# Substitutions in a minibinder against a mycobacterial PE domain-containing protein

The target is a PE domain-containing protein from Mycobacterium.

Target sequence: MGQDDRSLVDLTRQMGGWLSANPTQLHLNDALVTTFLGEVDAAQAMLASQLNGADGLHTWLASASVGTFESAVATRDHLQDDIREFITAVHQFHKYLNAVHAATDAARKNIQALDTPGG

Starting binder sequence: MDSLFEYILIMMQEMKEMAKSAKPEGDDDEDEAEEILDKILERLRERFKDAEDEEAYEQLAGRITTVIMEMFKVNKAWLELVSSNKKSKQ

All structures and binding outcomes here are computed predictions, not measurements.

## 1. R63→K + M71→A

Both positions lie in binder helix 3. R63 hydrogen-bonds to target Q50 and lies against G53 and F86, while M71 reaches target F93, Y96 and L97.

Seemingly, this variant's predicted affinity is lower than that of the parent sequence. K63 stays near target G53 and F86 but loses Q50, and A71 retains only F93. Either the missing hydrogen bond or the reduced hydrophobic cover could be responsible.

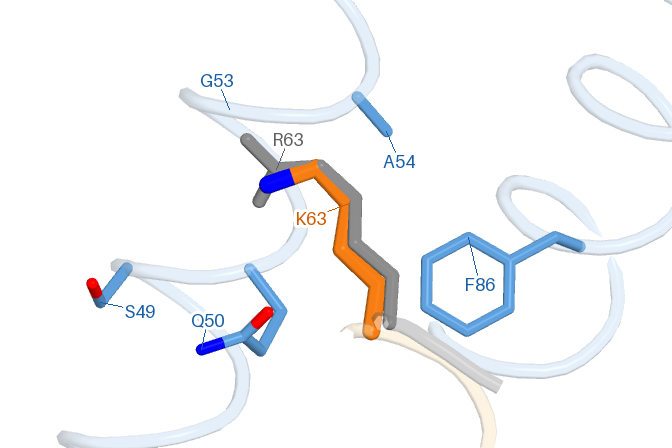
R63→K near target Q50, G53 and F86, with the old side chain gray, the new one orange and target residues blue. Dashes in these pictures mark polar contacts in a single prediction; the text follows the consensus of the predictions, so the two can differ.

## 2. V82→K

V82, in binder helix 3, makes no steady contact with the target.

With lysine here, the target is predicted to find the binder a much looser partner. No reliable pose emerges, so contacts cannot explain the result. A charge may be unwelcome near the hydrophobic target surface around L32 and F36.

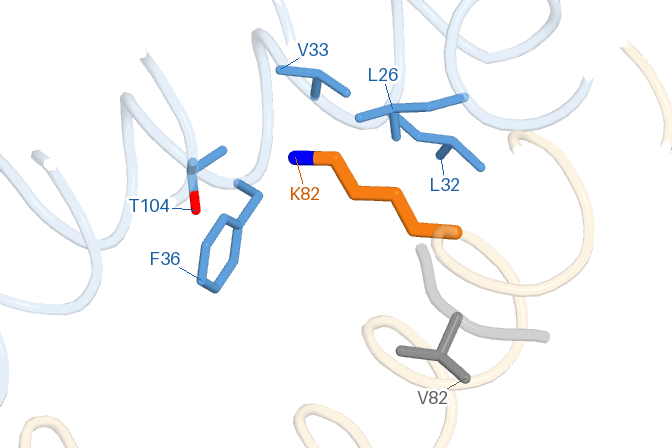
V82→K laid onto the parent's pose, with target L26, L32, V33 and F36.

## 3. R43→Y + W78→F

R43, in binder helix 2, forms salt bridges with target D82 and E85. W78, in helix 3, rests against target M15 and F36.

The takeaway is that predicted binding holds about steady. Y43 has no lasting target contact, while F78 keeps M15 and F36 and adds W18 and L19. The salt bridges may be dispensable, or a gain may be masking a loss. The parent sequence is kept.

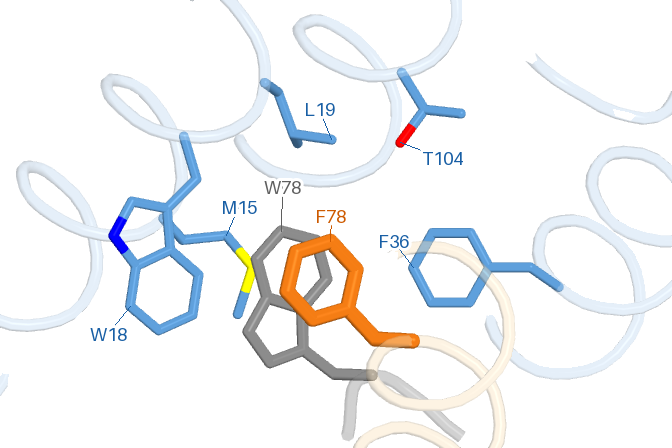
W78→F among target M15, W18, L19 and F36.

## 4. S84→K

S84, near the end of binder helix 3, only grazes target N29 and L32.

The substitution enhances predicted affinity, and this variant becomes the parent sequence. K84 now lies against target L32, probably using the hydrocarbon stretch of its side chain to cover a leucine that serine can hardly reach. Elsewhere, binder D29 picks up target K95, and binder L81 loses target V33.

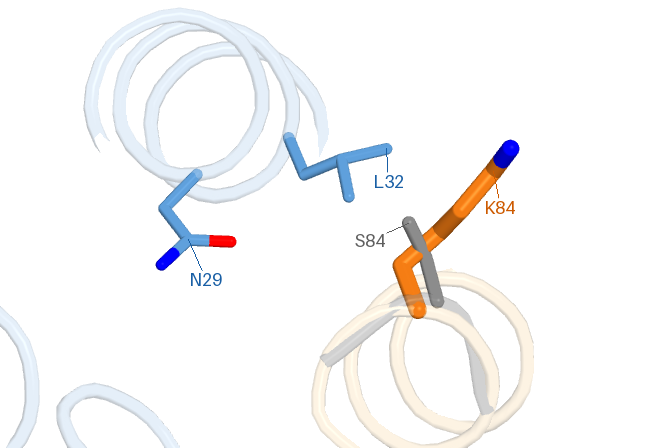
S84→K beside target N29 and L32.

## 5. W78→F + K86→E

Binder W78 now touches target M15, W18 and F36. K86, at the end of helix 3, has no steady partner.

This variant's affinity appears lower than the parent's in the prediction. F78 loses target W18, and E86 remains off the interface. The pose shifts, and binder D27, D29 and E30 lose target Y96, K95 and F93, respectively. The smaller ring and the charge reversal cannot be judged separately.

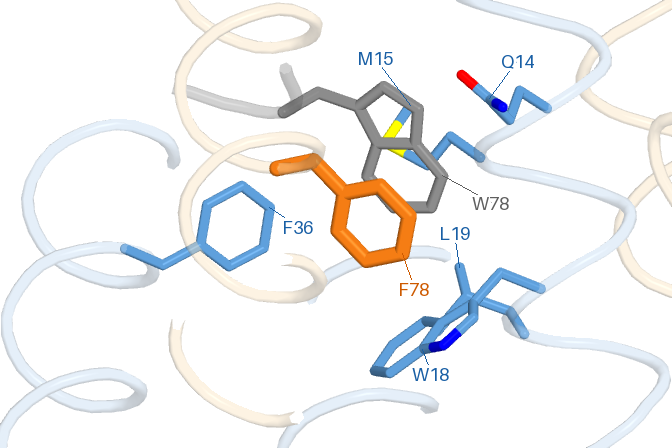
W78→F with target M15, W18, L19 and F36.

## 6. Q13→E + R63→K

Q13, in binder helix 1, has no steady target contact. Binder R63 hydrogen-bonds to target Q50 and touches G53 and F86.

With these substitutions, the target is expected to find the binder a far looser partner. E13 contacts nothing, and K63 again loses Q50. The binder moves, taking its E30 and E34 away from target F93. Lysine may be a poor stand-in for arginine's longer, flat hydrogen-bonding head, though the added negative charge could also contribute.

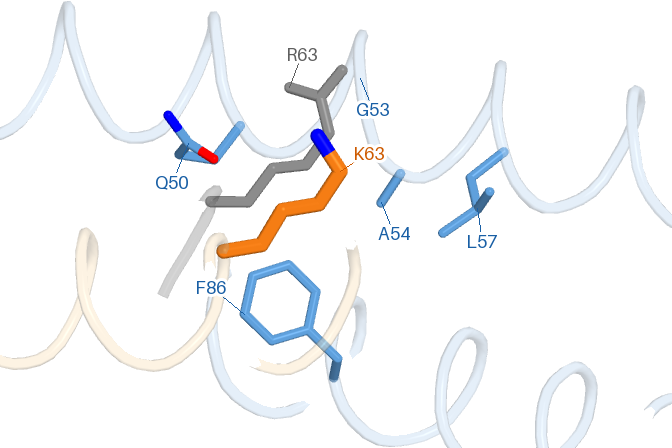
R63→K with target Q50, G53, A54 and F86.

## 7. R63→K + S88→E

The same change to binder R63, the partner of target Q50, is paired with one at S88, which sits in the binder's tail without a steady contact.

Here, predicted binding deteriorates sharply. K63 still touches Q50 but makes no hydrogen bond, and E88 merely brushes target N29 and L32. In the shifted pose, binder N85 bonds to the backbone of target H27, while contacts with target K95 and Y96 disappear. The recurring loss of the Q50 bond makes it a likely contributor.

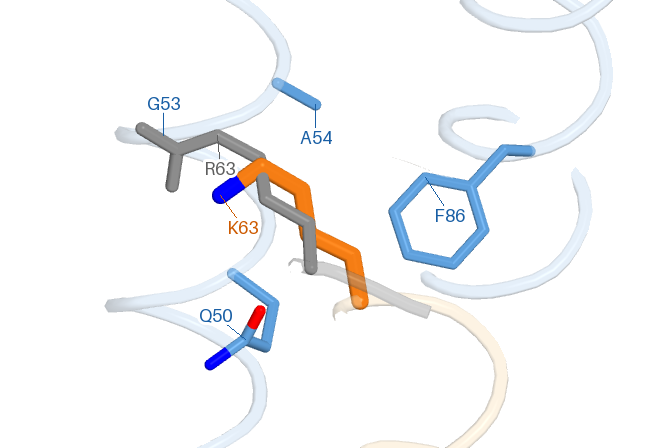
R63→K beside target Q50, G53, A54 and F86.

## 8. E25→Y + E70→V

E25, in the loop after binder helix 1, skims target Q14. E70, in helix 3, lies against target A43 and M46.

The pair reduces predicted affinity. Y25 finds no partner, while V70 keeps A43 and M46 and adds target F93. That looks favorable locally, but the pose shifts and binder E34 and L37 both lose F93. The new hydrophobic contact may not make up for those displaced.

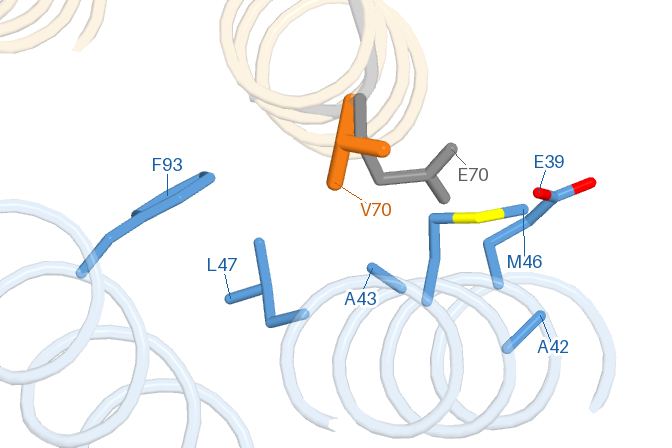
E70→V near target E39, A43, M46 and F93.

## 9. R43→Y + F48→Y

Binder R43 pairs with target D82 and E85. F48, in the loop after binder helix 2, has no steady target contact.

This variant's predicted affinity is higher than the parent's, and both substitutions are carried forward. Y43 gives up the salt bridges, but Y48 lies against target H78 and L79 and hydrogen-bonds to D82 and the H78 backbone. The pose shifts, bringing binder S3 and L4 into hydrogen bonds with target E85, while contacts from binder D27 and D29 fall away.

The added hydroxyl at 48 plausibly anchors the ring at this partly polar site. However, neither substitution is tested alone, and removing R43 may help make room for the start of helix 1.

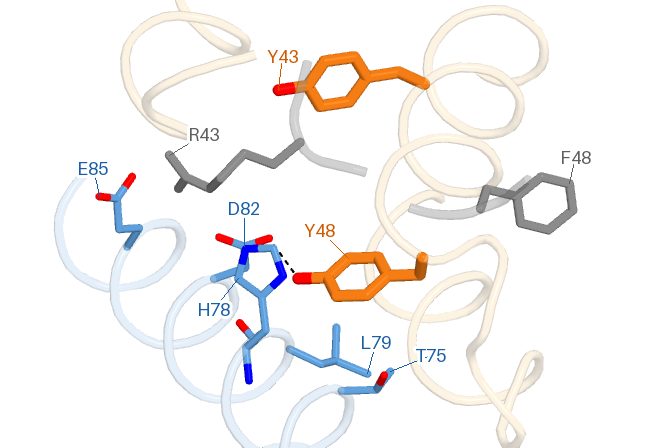
F48→Y and R43→Y with target H78, L79, D82 and E85.

## 10. I64→V

I64, in binder helix 3, sits against target F86.

With valine here, the target is predicted to find the binder a much weaker partner. V64 still touches F86, but binder S3 loses its bond to target E85, binder L9 loses target F93, and binder M12 loses target W18. Removing one methylene may loosen the packing that positions helix 1.

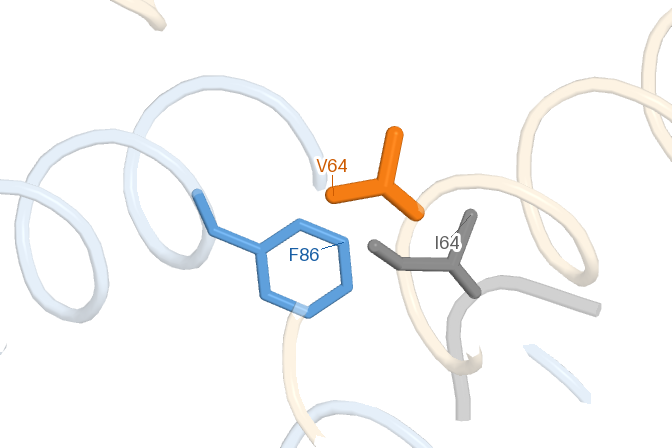
I64→V against target F86.

## 11. R63→K + W78→F

Binder R63 still bonds to target Q50. In the current pose, binder W78 nestles against target F36 and the loop residues L19, A21, N22, P23 and L26.

The upshot is a steep fall in predicted binding. K63 keeps its neighbors but not the hydrogen bond. F78 touches target M15, L19 and F36, leaving most of the loop. The pose shifts, and helix 1 loses the same contacts as with I64→V. Both substitutions probably cost something, in unknown proportions.

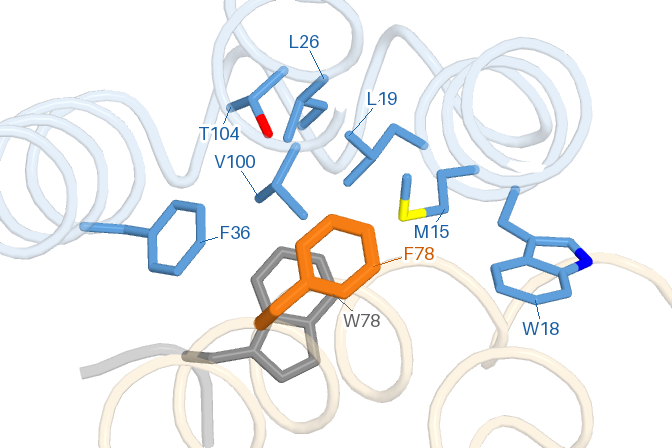
W78→F with target M15, L19, L26 and F36.

## 12. M71→L

Binder M71 now lies among target W18, F93 and L97.

The substitution greatly reduces predicted affinity. L71 touches the same residues, and the only contact lost is between binder R47 and target H78, so the contacts do not explain the size of the drop. Methionine's long, flexible chain may fill this space better than branched leucine or the short alanine tried earlier.

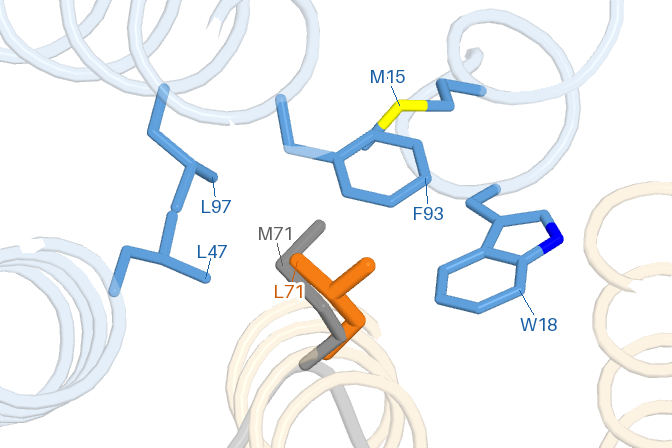
M71→L among target W18, F93 and L97.

## 13. F5→Y + N85→S

F5, in binder helix 1, touches target Q14, A89, Q92 and F93, and its backbone bonds to E85. Binder N85, in helix 3, bonds to the backbone of target H27.

The modelled affinity of this variant is below the parent's. Y5 keeps the backbone bond and gains a hydrogen bond to target D4, but leaves Q14 and F93. S85 trades the H27 bond for contact with target W18 and L26, and the pose shifts. The hydroxyl may draw the ring away from F93, and serine may be too short to reach H27.

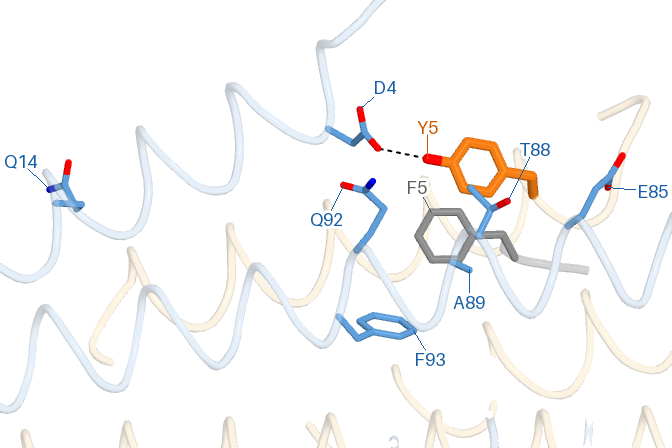
F5→Y with target D4, Q14, E85, A89, Q92 and F93.

## 14. V67→W

V67, in the middle of binder helix 3, is surrounded by target L47, Q50, F86, V90 and F93.

With tryptophan here, the target is expected to find the binder a far looser partner. W67 keeps the hydrophobic neighbors and exchanges Q50 for A89, but binder I8 and L9 lose target F93, and binder S3 loses E85. The bulky ring probably crowds helix 1 out of place.

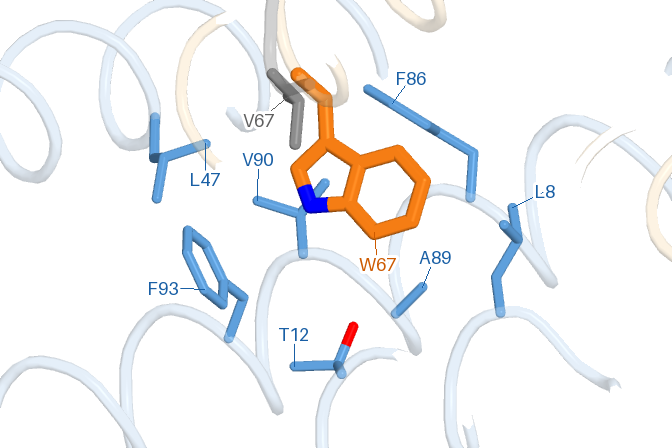
V67→W among target L47, F86, A89, V90 and F93.

## 15. R47→N + W78→F

R47, in binder helix 2, touches target H78 and forms a salt bridge with D82. Binder W78 lies between target F36 and the loop from L19 to L26.

In this case, predicted binding deteriorates badly. N47, shorter and uncharged, makes no steady contact. F78 touches target M15, W18, L19 and F36 but leaves the rest of the loop, and binder M12 and M71 lose W18. The salt bridge may matter, as may tryptophan's reach in this pose, although phenylalanine was tolerated alongside R43→Y in the starting design.

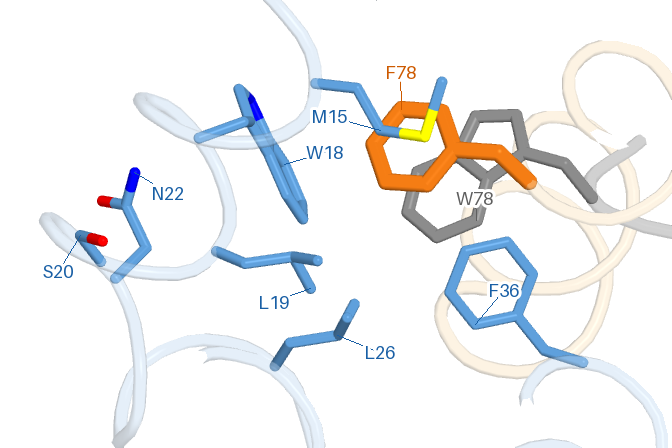
W78→F with target M15, W18, L19, N22, L26 and F36.

## 16. L9→F

L9, in binder helix 1, rests against target F93.

The substitution markedly reduces predicted affinity. F9 leaves F93 and only grazes target S7, while binder M71 loses target W18 and binder R47 loses target H78. The rigid ring probably cannot fit where leucine does.

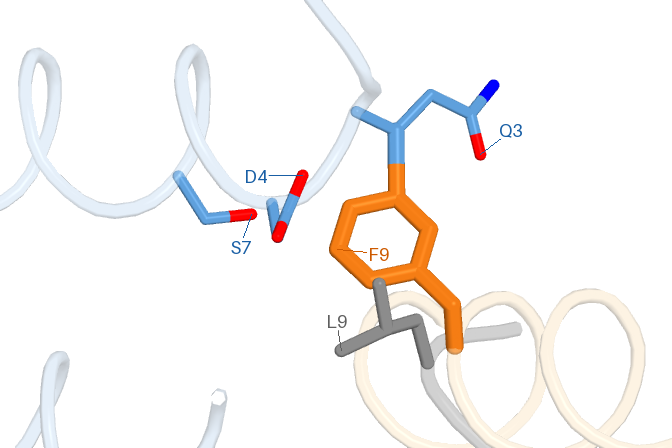
L9→F near target Q3, D4 and S7, with the old binder laid onto the new pose.

## The final design

The best design is variant 9, which carries R43→Y + F48→Y + S84→K. Its interface is confidently modelled, and it is predicted to bind far better than the starting design.

Final binder sequence: MDSLFEYILIMMQEMKEMAKSAKPEGDDDEDEAEEILDKILEYLRERYKDAEDEEAYEQLAGRITTVIMEMFKVNKAWLELVSKNKKSKQ

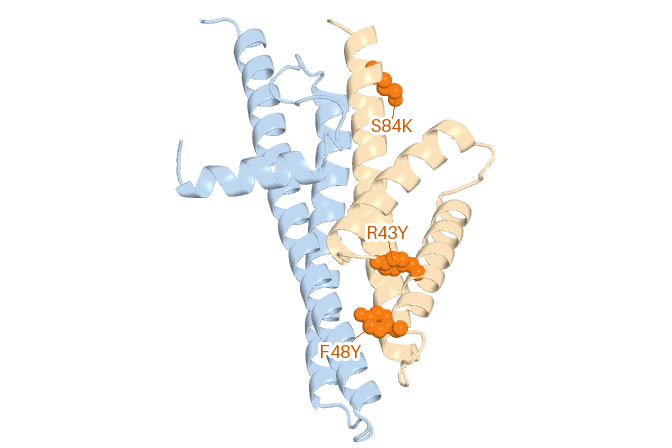
The final complex, with the target pale blue, the binder pale orange and the side chains that differ from the start as orange spheres.

## What the target wants

The predictions favor closely fitted hydrophobic side chains over target F86, F93, L97 and W18. Binder helix 3 supplies I64, V67 and M71, and helix 1 adds F5, I8, L9 and M12. Being hydrophobic is not enough: valine at 64, tryptophan at 67, leucine at 71 and phenylalanine at 9 each lower predicted binding sharply on their own.

Around that core, the models favor side chains with specific polar partners. Binder Y48 and R47 engage target H78 and D82, the start of helix 1 bonds to target E85, and binder R63 bonds to target Q50. Every variant with lysine at 63 loses that bond and fares worse, though always with a second substitution. The salt bridges of binder R43 can be given up, at least alongside Y48.

Toward the end of helix 3, the predictions favor tryptophan at 78 against the target's loop and F36 in the final pose, lysine at 84 over target L32 and, more tentatively, asparagine at 85 for the H27 backbone. They argue against lysine at binder position 82, and against accepting a new local contact at the price of unseating helix 1.